# Designing a minibinder for an Aspergillus thioesterase domain-containing protein

The target is a thioesterase domain-containing protein from Aspergillus.

Target sequence: MGPKSALDASSYQHPDGSEFYRRKIERILRILAKQGYEYDTLSSHPVSFFADQDPWGHVQAPQYTSIATTCVYRLFQSFEEVLGDRLFEDLFRSRGVGVVTNRYSTKIRRPVKYPDLLITGIRIEGVRRDRFFSRIVNWSCAQDAVVSETDCSHVFFHHRSGSPVDLSREEDGWKKLHPVLQERCDASAKKWRAAEPETGSKSMAAKL

Starting binder sequence: GLTPEQREEREDLKEMAELALKSLQRAIRVLQRKLKSGKSSDEVIALVIEMIQERLQDFIRYYRKYKALS

Folding the sequences together gives this model.
Amino acid sequence: MGPKSALDASSYQHPDGSEFYRRKIERILRILAKQGYEYDTLSSHPVSFFADQDPWGHVQAPQYTSIATTCVYRLFQSFEEVLGDRLFEDLFRSRGVGVVTNRYSTKIRRPVKYPDLLITGIRIEGVRRDRFFSRIVNWSCAQDAVVSETDCSHVFFHHRSGSPVDLSREEDGWKKLHPVLQERCDASAKKWRAAEPETGSKSMAAKL
Amino acid sequence: GLTPEQREEREDLKEMAELALKSLQRAIRVLQRKLKSGKSSDEVIALVIEMIQERLQDFIRYYRKYKALS
């Protein structure tokens, strides 16, 4: 038995961590889906006492980016059905068209402490010829609130030239991907407007 | 009969169950592709299996609540 498994056991000291938050998780998933976060990207992250926290007992700023990486991977994985196997493989193999997250910014609204469970999701907020923008949210089960938001820019480029790619001018799967991104962005925006502050509330971003 | 509030809740639960089911189906397809290719590490396979488990749990939870109002 390795030290890592003993630490993992201590991280799950709640008799049923996921069951303890079960009703909250169900409600949070419904809220995020209604706000336009993509269901395929929704995930949970149990806060680790040793792996996630700094010496003062709060989740370190770099850990929010690490948690967000799972959401971004799930989002990119969703492109495979549109691109097909060959073009999807190209994204990760330094040939043809690739994608890079060239900018992201994390806003931490509230410190997070062990024990907690973070519910994470991503939504597409904008689409341009050669890029799309996304927002990643973390919702704390312990605090029952959004605790952080990360805004990302994802740029498509040709590996050989390094030049940005206008997806609408490409062939095959890339040509198909651009309208799919736009559809998902528009669907998200419609849901966001319908769910966002109908009773005098500003957007979550504005309420900080 | 259901109240208007219960009918709205039932429809919302149906929508959530459908979202979870569709997401589960996509995750299963991802697993099938990775197993067929044989190029994925055990860690990547485990992550996809975790996705499948999460979506199945979501579906079961929403479906049971939907049935209770049906």

All the structures and outcomes described here are computed predictions, not laboratory measurements.

## The two helices around target Tyr39

Binder Val30, on the first helix, rests against target Gln77. Binder Arg55, on the second, lies against target Tyr39 and hydrogen-bonds to the Leu42 backbone, close to the like-charged Arg74. What does V30I/R55D do? Predicted affinity is far lower, and no reliable bound arrangement emerges. Aspartate removes the like charge but may be too short to replace arginine's contacts, though the isoleucine could also be responsible.

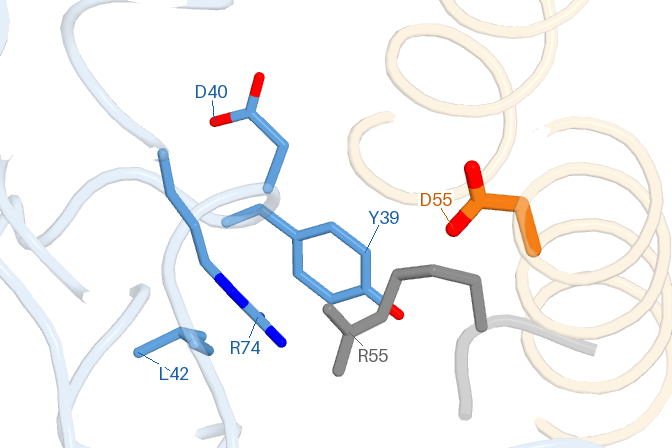
R55D is shown with target Tyr39, Asp40, Leu42 and Arg74, with the old side chain gray, the new one orange and target residues blue. Throughout, dashed lines are the polar contacts of just the one model drawn; the description keeps to bonds found in a majority of the models.

What if the same two positions receive V30I/R55N, putting a neutral amide in place of the arginine beside target Tyr39? Computed binding again drops sharply. The binder shifts, and although its Glu8 gains a salt bridge to target Lys34, Ile30 only grazes target Glu80 and Asn55 only grazes Tyr39. Lost packing is a plausible cause.

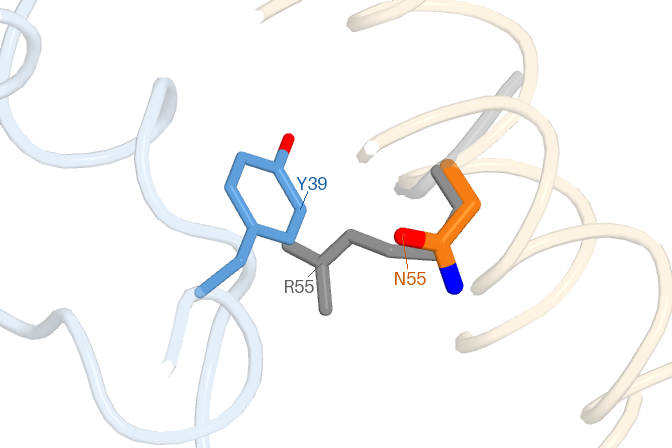
R55N is shown with target Tyr39, the old binder overlaid on the new pose.

Binder Tyr62 lies against target Glu26 and Arg30 and hydrogen-bonds to the Glu26 backbone. How does R55N/Y62G fare, with Val30 left alone? It is expected to reduce affinity greatly, and the binder has no dependable placement. Glycine removes the ring and tends to loosen helices. All three variants replacing Arg55 suffer, suggesting that it matters, but none isolates it.

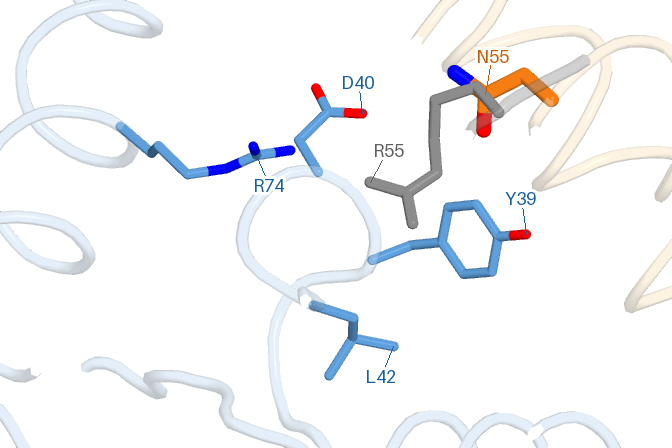
R55N is shown with target Tyr39, Asp40, Leu42 and Arg74.

On the first helix, binder Leu19 touches target Tyr39, and binder Arg29 forms a salt bridge with target Glu81. What follows from L19V/R29P? Predicted affinity falls steeply, with no trustworthy complex to inspect. Proline lacks the backbone hydrogen a helix needs and probably distorts it, while valine's shorter reach may add to the loss.

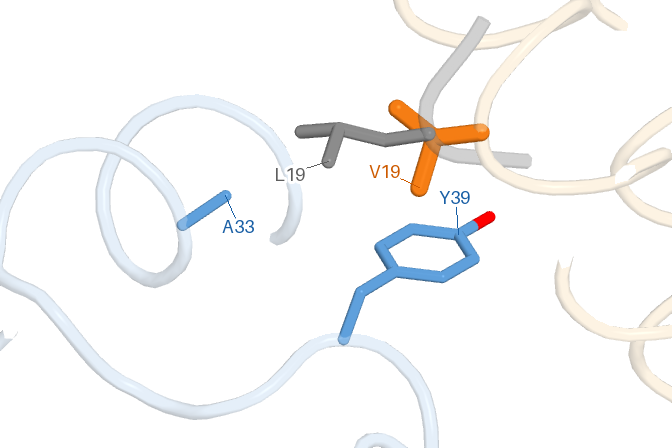
L19V is shown with target Ala33 and Tyr39.

Binder Ala20 also sits against target Tyr39. What happens with A20N alone? Computed binding goes down a long way, and the binder's position becomes uncertain. This single edit suggests that a small nonpolar group suits the spot better than a bulkier amide. The starting design remains the incumbent, the best design so far.

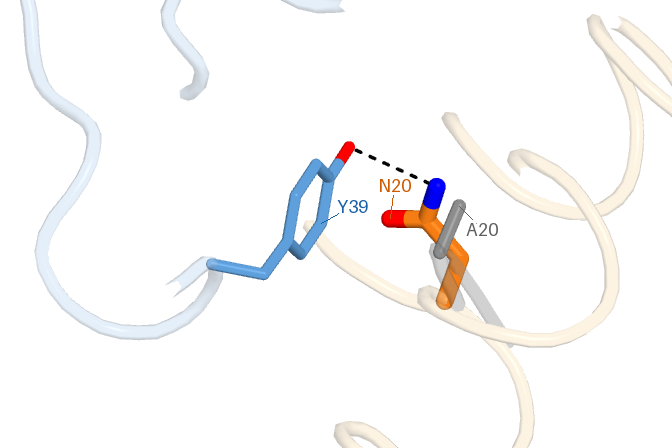
A20N is shown with target Tyr39.

## The flanks near target Arg30 and Glu80

Binder Leu13 just brushes target Arg30, while binder Met51 leans on target Arg74. What comes of L13F/M51R? Predicted affinity is higher, and this variant becomes the incumbent. In a shifted pose, Phe13 lies against Arg30 and Arg51 forms a salt bridge with target Glu80. Binder Glu8 also pairs with target Lys34, binder Val30 meets target Glu81, and binder Arg33 hydrogen-bonds to the Glu80 backbone. A ring against arginine and a new charge pair are both plausible benefits, but their shares cannot be separated.

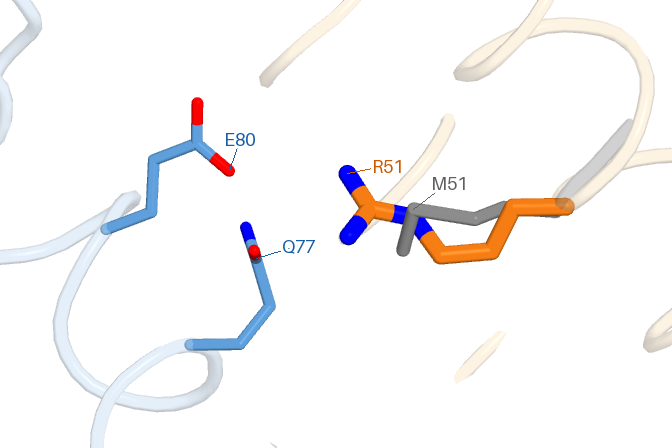
M51R is shown with target Gln77 and Glu80, the old binder overlaid on the new pose.

In this incumbent, binder Glu15 makes only glancing contact with target Lys34 and Lys191, as does binder Arg61 with target Leu7 and Glu26. How do the two aromatics of E15F/R61Y compare? They are expected to enhance affinity, and both are carried forward. Phe15 nestles against target Ala33, Lys34 and Lys191, Tyr61 touches and hydrogen-bonds to Glu26, and binder Phe13 now reaches Glu26 too. Charged side chains have nonpolar stems, and covering these with rings may explain the pair's gain.

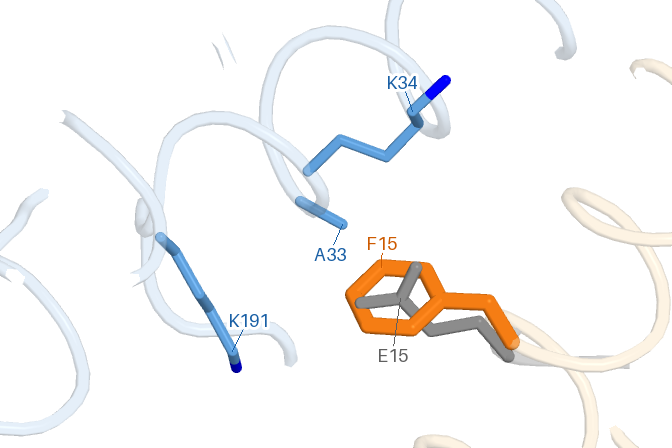
E15F is shown with target Ala33, Lys34 and Lys191.

Binder Met16 is surrounded by target Leu29, Arg30, Ala33 and Tyr39. Binder Arg33 hydrogen-bonds to the backbone of target Glu80 and Glu81, touches Gly84 and pairs with Asp85. What is the effect of M16Q/R33E? Computed binding plunges, and no credible docking remains. Glutamine brings polarity to a largely nonpolar patch, and glutamate brings negative charge to an acidic one, so either could account for the drop.

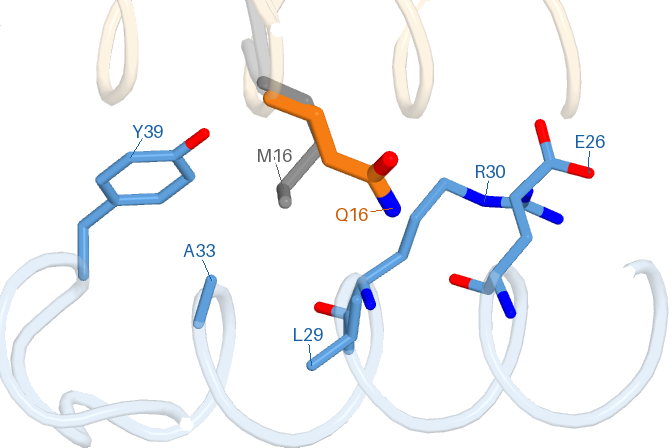
M16Q is shown with target Glu26, Leu29, Arg30, Ala33 and Tyr39, the variant overlaid on the earlier design's pose.

## The target's N-terminal loop and the central face

Binder Glu54 has had no consistent target partner since the pose shifted. Does shortening it with E54D matter? Predicted affinity is essentially unchanged, so the incumbent stays. Asp54 merely skims target Pro3, Lys4 and Ser5, apparently trading one little-used acid for another.

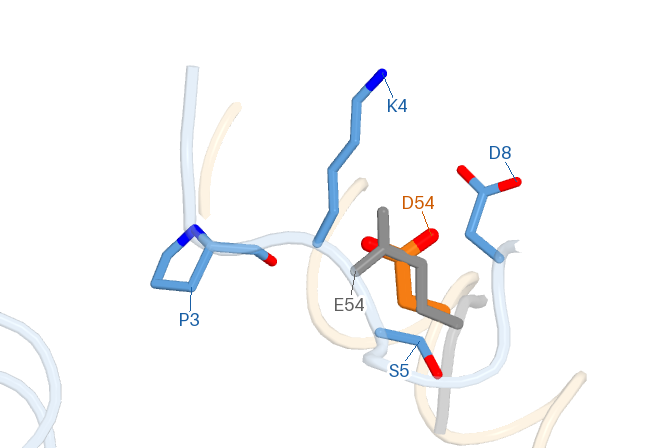
E54D is shown with target Pro3, Lys4, Ser5 and Asp8.

Binder Ala20 still touches target Tyr39, whereas binder Leu47 has no lasting contact. What does A20N/L47I do in this background? Predicted affinity is lower. Asn20 touches and hydrogen-bonds to Tyr39, and Ile47 stays unengaged. Binder Asp12 moves its packing from target Lys34 to Arg30, and the salt bridges from binder Glu8 to Lys34 and binder Glu9 to Arg30 disappear. Given the earlier A20N result, asparagine is the likelier cause, its new hydrogen bond perhaps failing to repay the disturbance.

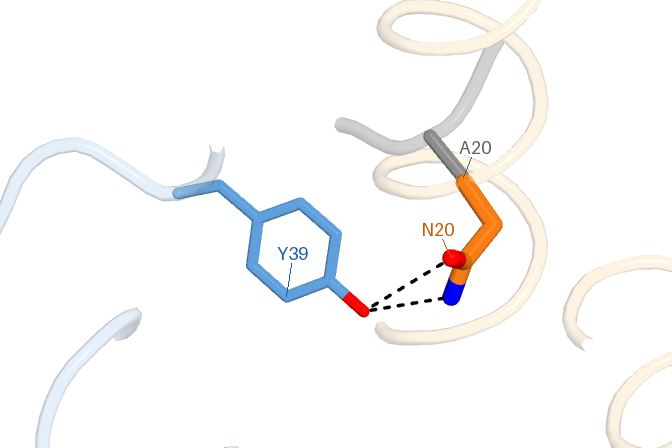
A20N is shown with target Tyr39.

Binder Phe13 covers target Glu26 and Arg30, and binder Glu54 remains without a partner. Where does F13Y/E54L lead? Computed binding holds about level, and neither edit is kept. Tyr13 touches and hydrogen-bonds to Arg30, and Leu54 meets target Lys4 and Ser5, but binder Glu9 loses its salt bridge to Arg30. The gains and the loss may cancel.

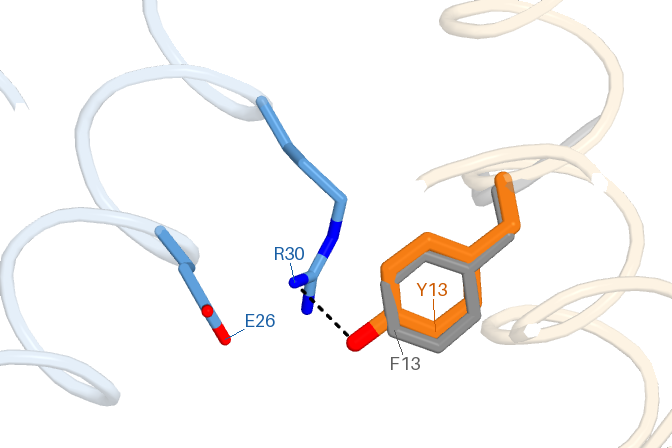
F13Y is shown with target Glu26 and Arg30.

Binder Tyr62 now only brushes target Leu29 and Tyr39. What does removing its hydroxyl with Y62F change? The variant is expected to leave affinity much as it is and is not adopted. Phe62 settles against target Leu7, and the hydroxyl seems dispensable in this pose.

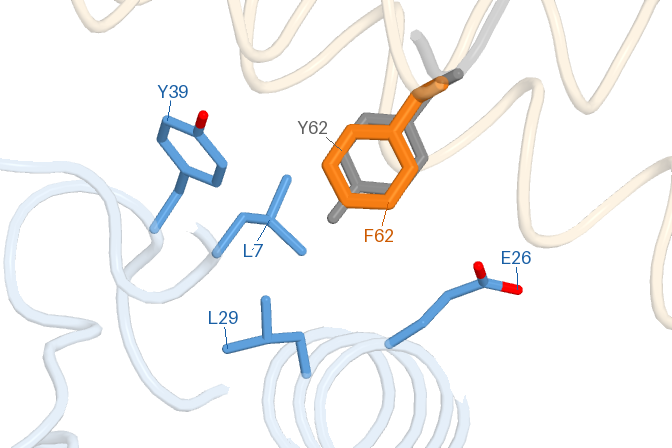
Y62F is shown with target Leu7, Glu26, Leu29 and Tyr39.

## The charged rim

Binder Glu8 forms a salt bridge with target Lys34, and binder Arg29 forms one with target Glu81. What happens when E8L/R29V makes both nonpolar? Predicted affinity hardly moves, and the incumbent stands. Leu8 loses steady contact, while Val29 still touches Glu81. These bridges may be worth little because water competes for exposed charges. Tolerance of valine also suggests that the earlier L19V/R29P loss involved more than a missing salt bridge.

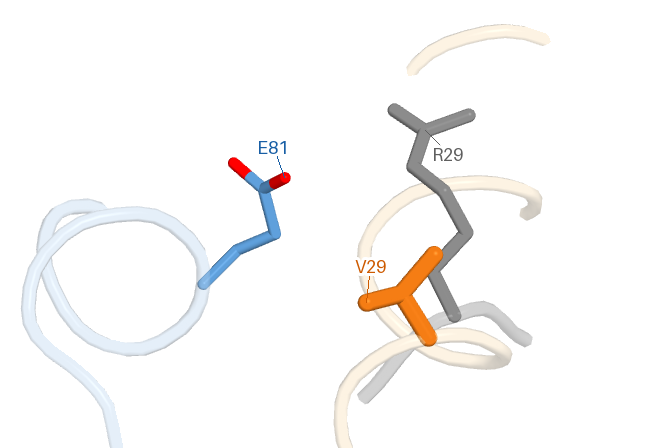
R29V is shown with target Glu81.

Binder Lys65 sits near the like-charged target Arg23. Does K65R make a difference? Computed binding stays about the same, so lysine remains. Arg65 adds a salt bridge to target Glu26 but is still close to Arg23, which may offset the attraction.

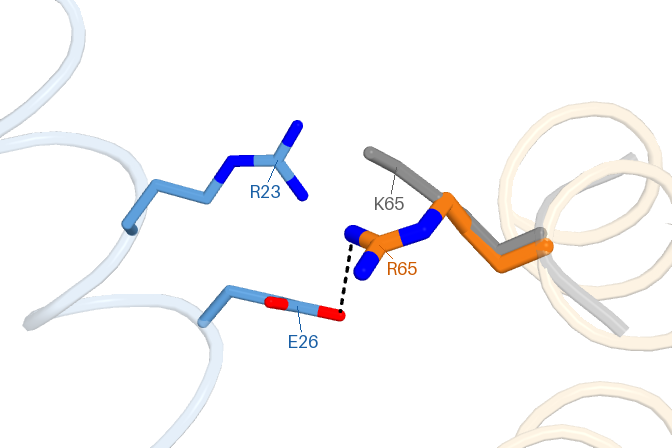
K65R is shown with target Arg23 and Glu26.

## The second helix beside target Pro3 and Ser5

Binder Glu54 still makes no regular contact with the target. How does the short, branched side chain of E54V fare? Computed binding goes up, and the variant becomes the incumbent. Val54 rests on target Ser5, and binder Tyr61 gains contact with target Leu7. A compact nonpolar group may let this loop lie closer to the helix. Leucine also reached Ser5 without a net gain, so size may matter, although it was tested only alongside F13Y.

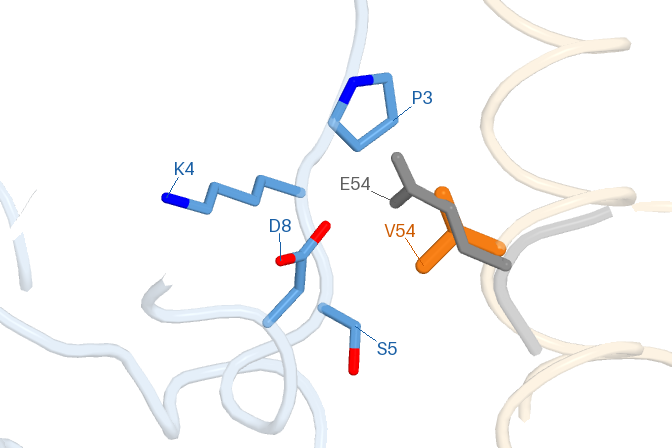
E54V is shown with target Pro3, Lys4, Ser5 and Asp8.

Binder Arg51 touches target Pro3 and forms a salt bridge with target Glu80. What does R51I bring? Predicted affinity is about the same, and arginine is retained. Ile51 gives up the bridge but keeps the Pro3 contact, which binder Leu47 and Glu50 now share. Extra packing may make up for the lost charge pair.

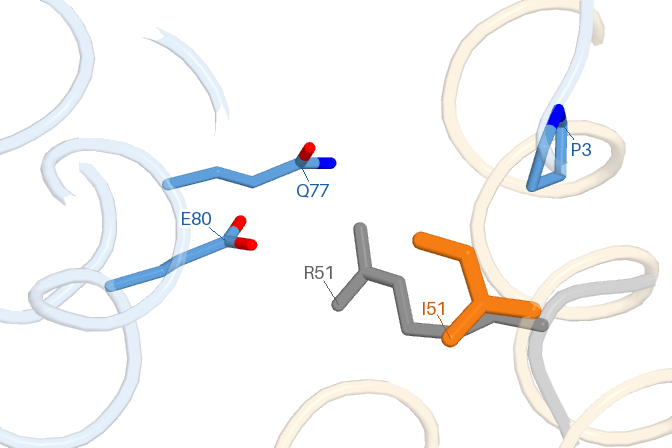
R51I is shown with target Pro3, Gln77 and Glu80.

## The design and its interface

The best design carries L13F/E15F/M51R/E54V/R61Y. Its predicted affinity is far higher than that of the start, and its interface is modelled with confidence.

Final binder sequence: GLTPEQREEREDFKFMAELALKSLQRAIRVLQRKLKSGKSSDEVIALVIERIQVRLQDFIYYYRKYKALS

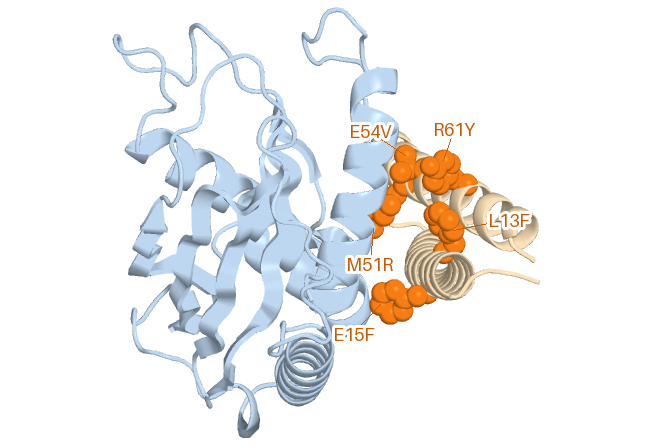
The whole final complex is shown with the target pale blue, the binder pale orange and side chains that differ from the start as orange spheres.

The predictions favor a nonpolar center, with binder Met16, Leu19 and a small Ala20 against target Tyr39. Binder Ser23, Arg55 and Asp58 surround it with polar contacts to target Tyr39 and Asp40. Aromatic rings are favored at binder positions 13, 15 and 61, covering the target's surface from Glu26 to Lys34, though each arrived as one of a pair. Valine at binder position 54, facing target Ser5, is the only edit with a predicted gain on its own.

The modelled charges are complementary: binder Glu9 and Asp12 face target Arg30 and Lys34, while binder Arg26, Arg33 and Lys34 face the acidic stretch formed by target Asp40, Glu80 and Asp85. Binder positions 8, 29, 51, 62 and 65 tolerate the alternatives described with little net change, provided those exclude proline and glycine.

The predictions argue most directly against asparagine at binder position 20. Paired edits also counsel against polarity at 16, an acid at 33, a short replacement for Arg55, and proline or glycine within the helices. An added hydrogen bond or salt bridge does not by itself ensure higher predicted affinity.